# Designing a nanobody against a Hyphomicrobiales regulator

The target is a putative transcriptional regulator from Hyphomicrobiales, or possibly one domain of it.

Target sequence: MMRATTMKMARAGLGWGVRELAERAGVTANTITRIENGADAKKSTMDAIQAALEQGAPDENGRWRFAEFISPDGVRIVEGGVAPPDE

Starting nanobody, numbered sequentially along the chain: EVQLVESGGGLVQPGGSLRLSCAASGFTISKNLMSWVRQAPGKGLEWIGRIYAHGGPSYNPSLKSLVTISRDNSKNTLYLQMNSLRAEDTATYYCATNVRSSPYSPRRVYWGQGTTVTVSS

The predicted pose of the binder on its target:
Amino acid sequence: MMRATTMKMARAGLGWGVRELAERAGVTANTITRIENGADAKKSTMDAIQAALEQGAPDENGRWRFAEFISPDGVRIVEGGVAPPDE
Amino acid sequence: EVQLVESGGGLVQPGGSLRLSCAASGFTISKNLMSWVRQAPGKGLEWIGRIYAHGGPSYNPSLKSLVTISRDNSKNTLYLQMNSLRAEDTATYYCATNVRSSPYSPRRVYWGQGTTVTVSS
């Protein structure tokens, strides 16, 4: 589902550097860099990276943003939950 | 059912310290990114920091020296330690996560109800 190009698009859309994605996926930064430069990767590695991007994170303004991968070659950045209900 | 419940807020003097808790149910915090955010009266949300399953926490650079995020996986509880508190740290503090409520549900962002910290002399 996810490809190297959509992986790069997703992390850029989230505002993440290579090191941040690597940390969240439980892989090395070199692994991310190699994949983005066209190296093959195990399915388990790609699945971990995809899961991290799909979980997302809050941005600097507290809005939670995450990636949705759209078959076959698409990704969009989604914002879930703008503010706590009934503050 | 996914639920987050913050606690530990209250009145504290400037320069004081406080530890907030976020008890989670319906999912496992050790396998998910958890985050703290706050909202001062009349202000927008401000992200404090986050902690992920494999790594240590990361923080809003403006708050990094004041806060520490940790968790106790055996209690499924997230913590926020705050030190050297100032009046501007008065806010309602929330924890949040992005999880599925069931295997067949889309991911949703869940927030707790918040716990209020008042820093006043």
């Amino acid at each position: 589902m996810m490809r190297a190009t959509t992986m790069k698009m997703a992390r850029a859309g989230l505002g993440w550097g290579v090191r941040e994605l690597a940390e969240r996926a439980g892989v090395t930064a070199n692994t991310i860099t190699r994949i983005e430069n066209g190296a093959d990767a195990k399915k388990s590695t790609m699945d971990a990276i995809q899961a991290a991007l799909e979980q997302g994170a809050p941005d600097e303004n507290g809005r939670w943003r995450f990636a949705e991968f759209i078959s076959p070659d698409g990704v969009r950045i989604v914002e879930g939950g703008v503010a706590p209900p009934d503050e | 059912e996914v639920q987050l419940v913050e606690s530990g807020g209250g009145l504290v003097q400037p320069g004081g310290s406080l530890r907030l808790s976020c008890a989670a149910s319906g999912f496992t915090i050790s396998k998910n990114l958890m985050s703290w955010v706050r909202q001062a009266p009349g202000k927008g949300l401000e992200w404090i920091g986050r902690i992920y399953a494999h790594g240590g926490p990361s923080y809003n650079p403006s708050l990094k020296s004041l806060v520490t995020i940790s968790r106790d996986n055996s209690k499924n509880t997230l913590y926020l330690q705050m030190n050297s508190l100032r009046a501007e740290d008065t806010a309602t503090y929330y924890c949040a996560t992005n999880v599925r409520s069931s295997p067949y549900s889309p991911r949703r962002v869940y927030w707790g109800q918040g716990t209020t910290v008042t820093v006043s002399s």

All structures and binding changes here are computed predictions, not measurements.

## CDR3 and CDR1

The starting design is the first baseline. It has no reliable modelled pose, so its CDR3 residue Val109 has no assignable contacts. How does V109P affect the bound state?

Result: The predicted bound state is essentially unaltered, and the baseline stands. Proline restricts the backbone, but the pose remains uncertain.

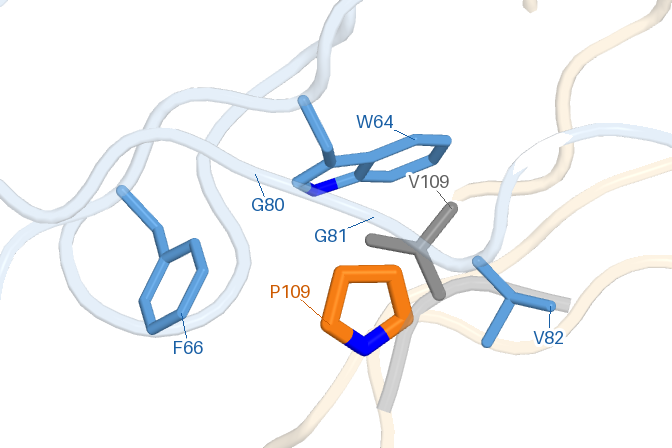
V109P near target Trp64, Phe66 and Gly80, with the old side chain gray, the new one orange and target residues blue. Only one of the repeated predictions is pictured each time, with dashes for its possible hydrogen bonds; the text counts only contacts that most of the models share.

V109W puts a large aromatic ring at the same position. Would this variant bind more weakly than the baseline, or more strongly?

Result: More weakly, the model predicts, so valine stays. There is still no dependable pose to explain why.

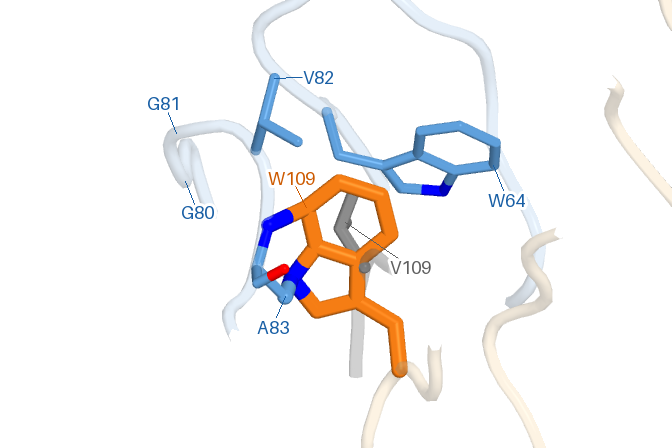
V109W beside target Trp64, Gly80, Gly81 and Val82.

L33V in CDR1 and Y104S in CDR3 shrink two side chains whose contacts are likewise unknown. Would the pair be worth keeping?

Result: Yes, predicted binding improves, and this variant becomes the baseline. A credible pose emerges, with binder Val33 against target Gln55 and Trp64, while binder Ser104 makes no lasting contact. Less bulk may let the nanobody settle, but neither mutation can be credited alone.

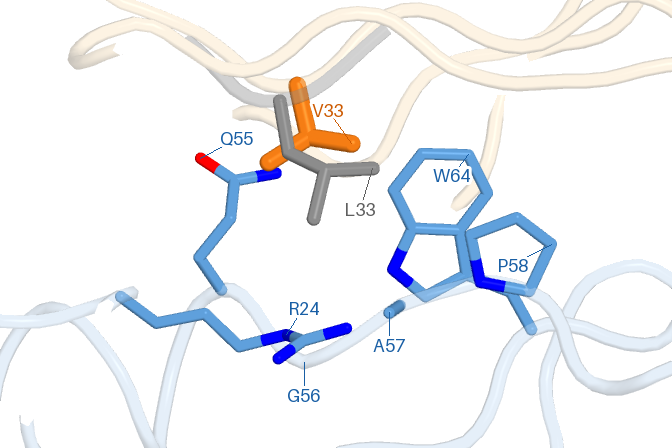
L33V among target Gln55, Pro58 and Trp64.

Binder Arg107 now rests against target Glu54 and Gln55, hydrogen-bonding to the latter, and binder Val109 meets target Trp64, Gly80 and Gly81. What do R107P and V109L together do to the bound state?

Result: Its computed stability hardly moves, and neither is kept. Binder Pro107 still touches target Glu54 but loses Gln55, and binder Leu109 retains target Trp64 and Gly80. New contacts from binder Leu45 and Trp111 to target Val82 may offset the losses.

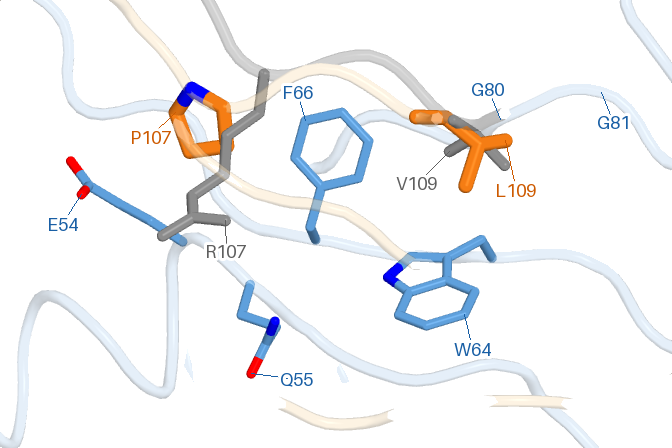
R107P and V109L with target Glu54, Gln55, Trp64 and Gly80.

## Around target Pro58 and Trp64

In CDR2, binder Arg50 lies against target Pro58 and hydrogen-bonds to its backbone, but also sits near the like-charged target Arg24. Would the R50H variant bind more weakly or more strongly?

Result: Probably neither, as the predictions are roughly equal, and arginine stays. Histidine only grazes target Arg24, Ala57 and Pro58, while binder Leu45 gains contact with target Gly62. Reduced repulsion may balance the lost hydrogen bond.

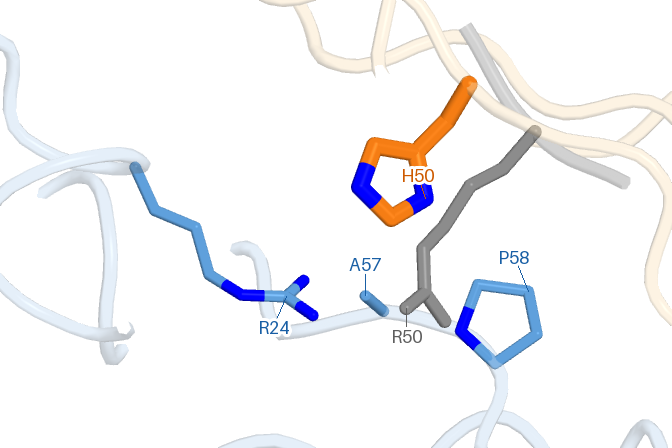
R50H near target Arg24, Ala57 and Pro58.

Binder Val33 nestles against target Gln55 and Trp64. If V33Y were adopted, would it be worth keeping?

Result: No, predicted binding declines, and valine is retained. The variant has no reliable pose, suggesting that a tyrosine ring is too bulky here.

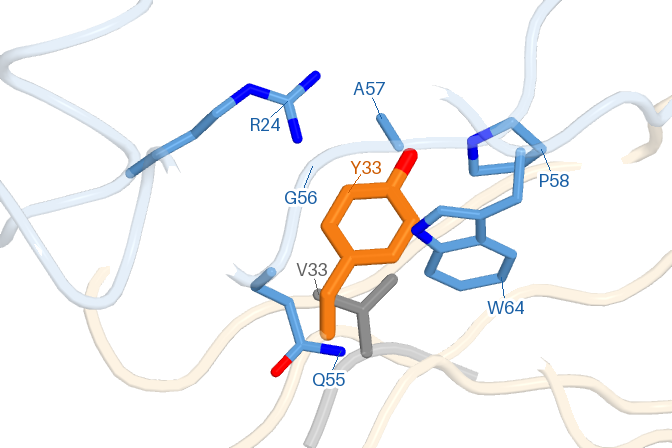
V33Y with target Arg24, Gln55 and Trp64.

Nearby in CDR1, the small binder residue Ser35 touches target Pro58 and Trp64. How would you characterise the impact of S35Y?

Result: The modelled bound state is greatly stabilised, and S35Y joins the baseline. Tyrosine lies against target Ala57, Pro58 and Trp64 and hydrogen-bonds to target Arg24. Binder Tyr52 and His54 also gain hydrogen bonds to target Glu23, although binder Val33, Trp47 and Arg50 lose interactions with target Trp64, Glu60 and Pro58, respectively. The ring probably fills space that serine leaves empty, while carrying a hydroxyl far enough to reach the target's arginine.

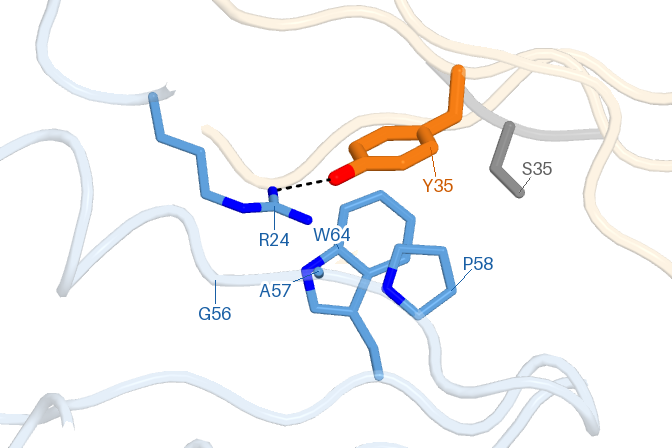
S35Y among target Arg24, Ala57, Pro58 and Trp64.

## Around target Glu23 and Glu54

Binder His54 hydrogen-bonds to the backbone of target Glu23, Arg24 and Gly26, and binder Arg107 forms a salt bridge with target Glu54. Would a variant with H54L and R107K bind more weakly or more strongly?

Result: Far more weakly, by prediction, and both are discarded. No dependable pose remains. Leucine's side chain cannot hydrogen-bond, and lysine keeps the charge without arginine's broad, flat tip, so either or both could be responsible.

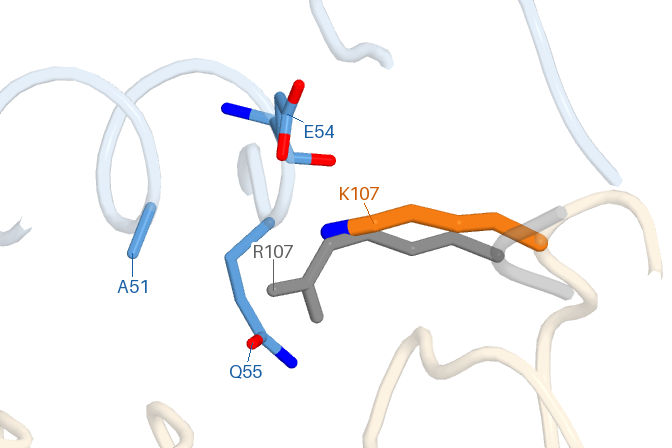
R107K beside target Ala51, Glu54 and Gln55.

Binder Tyr52, in CDR2, lies along target Glu23 and Arg24 and hydrogen-bonds to the former. Would Y52E be worth adopting?

Result: No, binding is expected to decline, so tyrosine stays. Glutamate merely brushes target Arg24, and binder Arg100 loses its salt bridge to target Glu54. Losing the ring and placing a negative charge near target Glu23 are plausible causes.

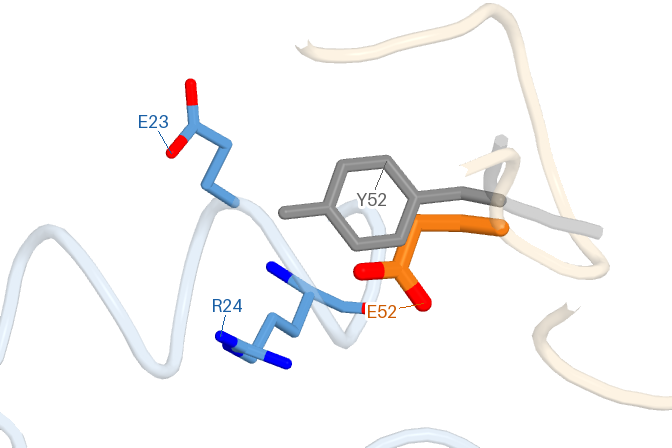
Y52E next to target Glu23 and Arg24.

In CDR3, binder Asn98 hydrogen-bonds to the backbone of target Glu54 and Gln55 and touches target Trp64 and Phe66. What happens to the bound state when N98D is combined with Y52K, which replaces the tyrosine facing target Glu23 and Arg24?

Result: It is severely destabilised in the model, and the pair is dropped. The pose becomes uncertain. Aspartate's side chain cannot donate hydrogen bonds to backbone carbonyls, and lysine may repel target Arg24, but their effects cannot be separated.

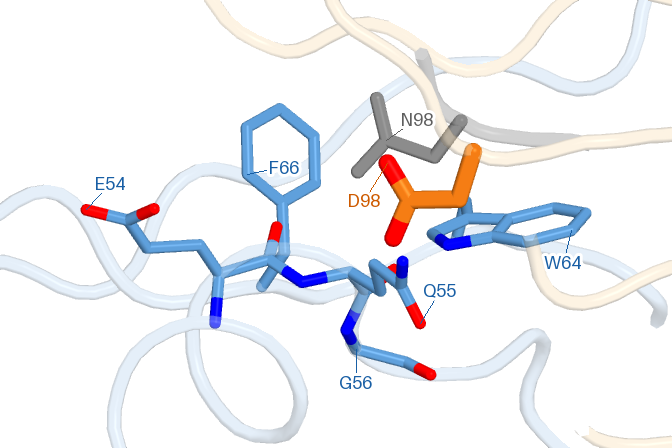
N98D, with the variant laid onto the earlier design's pose, near target Glu54, Gln55, Trp64 and Phe66.

Binder Lys31, in CDR1, makes only glancing contact with target Gln55. Would K31T weaken or strengthen binding?

Result: Neither, as predicted binding is about equal, and lysine remains. Threonine touches the same residue just as lightly, and binder Trp111 gains contact with target Gly62. The side chain at this position probably contributes little.

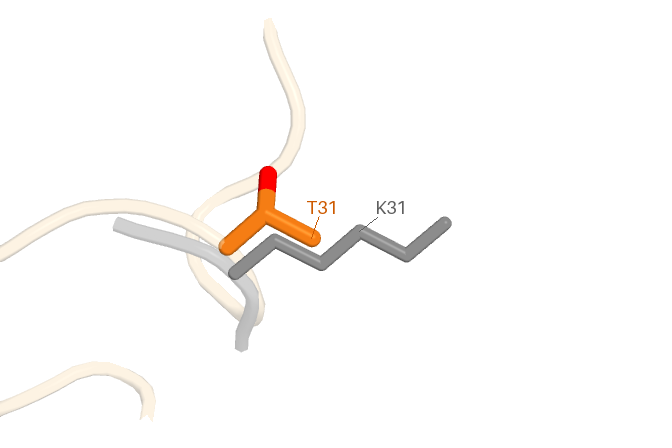
K31T, with no target residue close enough to be drawn.

Binder Arg107 both leans on target Glu54 and pairs with its charge. Would R107P, made alone, be worth keeping?

Result: No, computed binding falls sharply, and arginine stays. Proline touches target Phe66 instead, the salt bridge disappears, and binder Tyr52 loses its hydrogen bond to target Glu23. The same mutation is tolerated alongside V109L in the earlier baseline, perhaps because arginine makes no salt bridge there, or because leucine compensates.

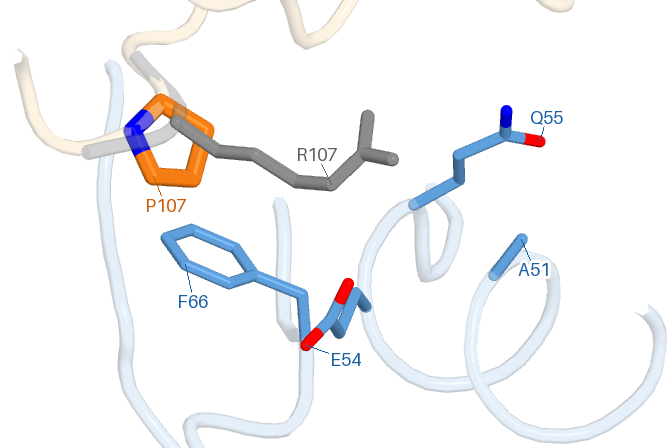
R107P with target Glu54, Gln55 and Phe66.

## The surface from target Arg24 to Trp64

Binder Tyr35 covers target Ala57, Pro58 and Trp64 and hydrogen-bonds to target Arg24. What is the impact of Y35L on the bound state?

Result: It is predicted to be strongly destabilised, so tyrosine is retained. Leucine still meets target Pro58 and Trp64, but not Ala57 or Arg24. Binder Tyr52 and His54 lose their bonds to target Glu23, though binder Tyr52 gains one to target Arg24 and binder Val33 regains target Trp64. A hydrophobic side chain alone seems insufficient to hold CDR2 in place.

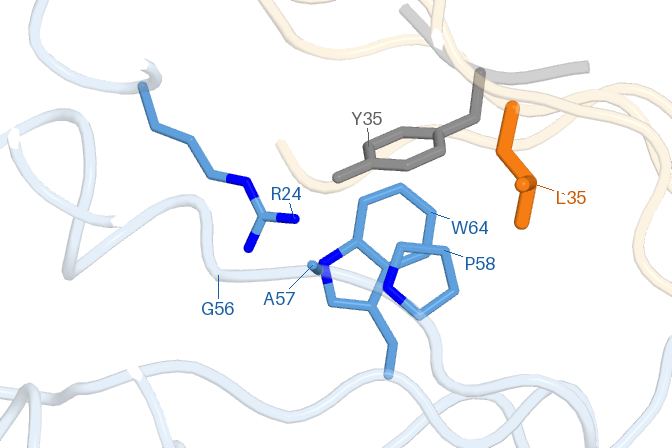
Y35L among target Arg24, Ala57, Pro58 and Trp64.

Binder Thr97, at the base of CDR3, only skims target Trp64. Would T97L be a weaker or a stronger binder?

Result: Much weaker, according to the model, and threonine stays. No reliable pose is found, and so light a contact does not explain the loss. Threonine may instead support the loop's shape.

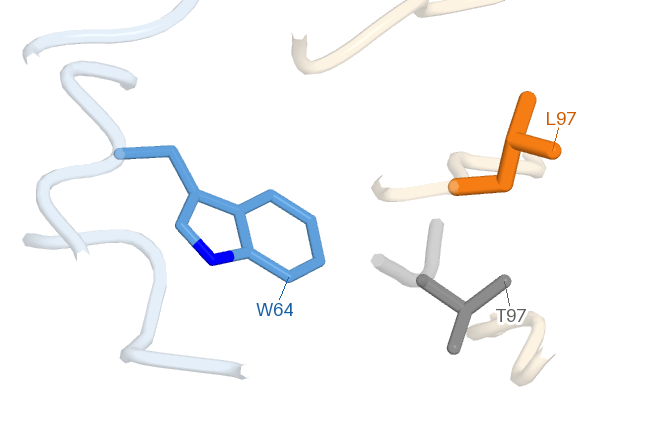
T97L near target Trp64.

Binder Val33 rests on target Gln55, while binder Thr97 grazes target Trp64. Would V33N and T97W together be worth adopting?

Result: No, predicted binding drops steeply, and neither is kept. The pose is again unresolved. As with T97L, extra bulk may disturb the base of CDR3, but the polar asparagine could also contribute.

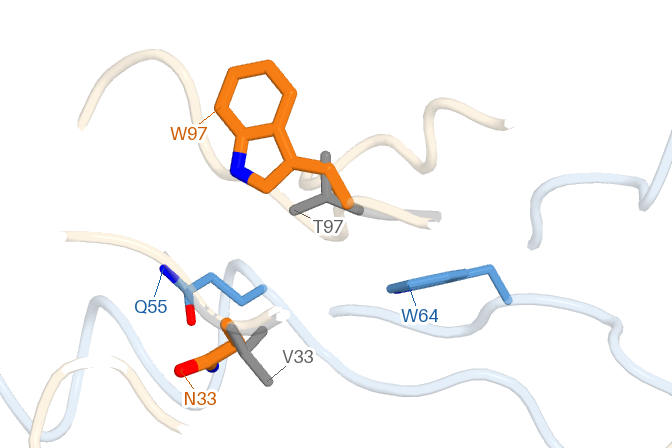
V33N and T97W, with the variant laid onto the earlier design's pose, beside target Gln55 and Trp64.

V33G removes the side chain touching target Gln55, and Y35F removes the hydroxyl from the tyrosine bonded to target Arg24. How does the pair affect the bound state?

Result: The computed complex is much less stable, and the baseline stands. Binder Phe35 keeps target Ala57, Pro58 and Trp64 but loses the bond to Arg24, and binder His54 loses its bonds to the target backbone. Binder Gly33 and Asn98 gain backbone hydrogen bonds to target Gln55, and binder Arg50 meets target Arg24. An important role for the hydroxyl would fit Y35L too, though glycine's flexibility may share the blame.

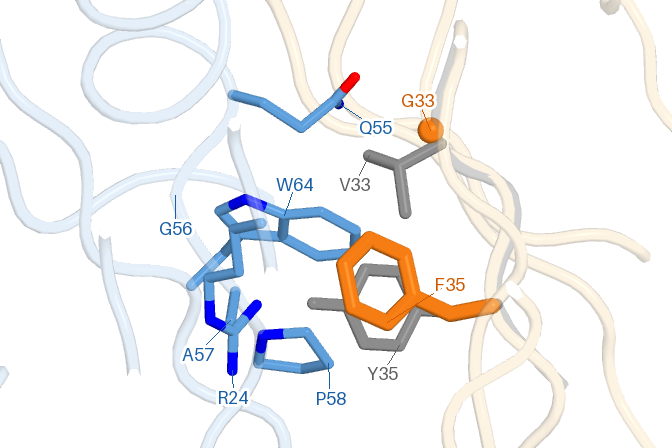
V33G and Y35F with target Arg24, Gln55, Pro58 and Trp64.

## The CDR2 turn and the CDR3 flank

Binder Gly56, in CDR2, has no consistent contact with the target. Would the G56S variant bind more weakly than the baseline, or more strongly?

Result: Far more strongly, the model predicts, and it becomes the baseline. Serine makes no consistent contact either. The backbone of binder Lys31 gains a hydrogen bond to target Gln55, while binder His54 loses its bond to target Arg24 and binder Arg100 its salt bridge to target Glu54. These contacts do not explain the gain, though serine may steady the loop.

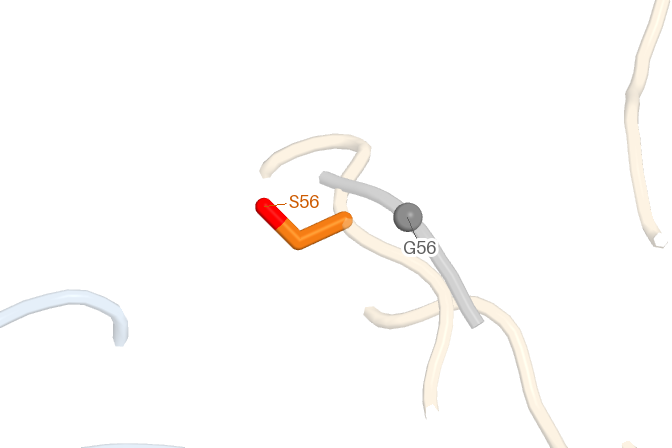
G56S, with no target residue near enough to be shown.

Binder Val109 sits against target Trp64 and Gly81. Would V109I be worth keeping?

Result: Not especially, since predicted binding barely changes, and valine stays. Isoleucine touches the same residues, while binder Trp111 loses contact with target Pro85. The extra carbon appears to add nothing useful.

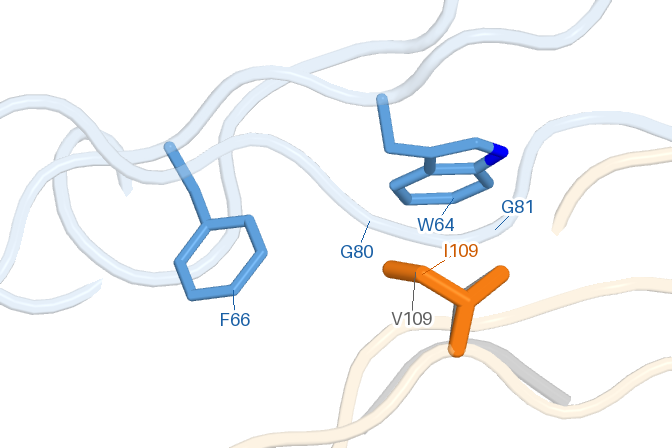
V109I beside target Trp64, Phe66, Gly80 and Gly81.

## The whole interface

The best design carries L33V, S35Y, G56S and Y104S, and is predicted to bind far better than the start, in a well-defined pose.

Final sequence: EVQLVESGGGLVQPGGSLRLSCAASGFTISKNVMYWVRQAPGKGLEWIGRIYAHGSPSYNPSLKSLVTISRDNSKNTLYLQMNSLRAEDTATYYCATNVRSSPSSPRRVYWGQGTTVTVSS

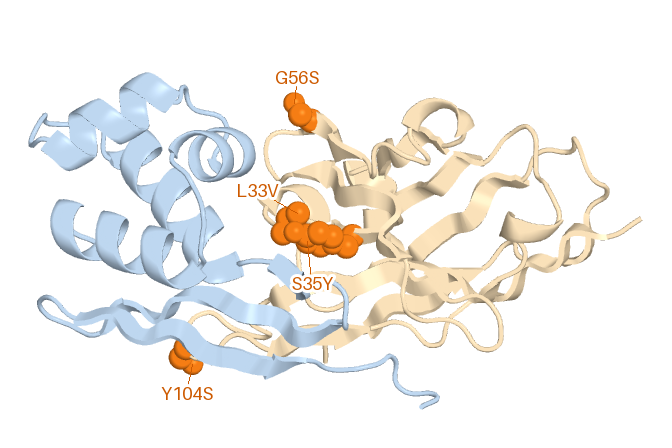
The final complex, with the target pale blue, the binder pale orange and side chains that differ from the start as orange spheres.

The predictions favor a binder that covers target Pro58 and Trp64 and makes polar contacts on either side. Tyrosine at binder position 35 suits both roles, with a ring for packing and a hydroxyl for target Arg24. Beside it, position 33 appears to suit a compact side chain such as valine. Framework residues extend the surface, with binder Trp47 against target Pro58 and Glu60, and binder Tyr94 and Trp111 against target Pro84.

On one side, the favored residues are hydrogen-bonding rings: binder Tyr52 for target Glu23, and binder His54 for the backbone of target Glu23 and Gly26. Serine is preferred to glycine at binder position 56, apparently for an indirect reason. On the other side, the model favors binder Asn98 against the backbone of target Glu54 and Gln55, and binder Arg107 for its salt bridge to target Glu54. The evidence for binder His54 and Asn98 rests on their contacts and on paired mutations only.

The predictions argue against bulky residues at binder positions 33 and 97, an acid at 52, and removing the polar groups at 35 and 107. The mutations tried at binder positions 31, 50 and 109 offer no predicted gain, and tryptophan at 109 fares worse in the starting design.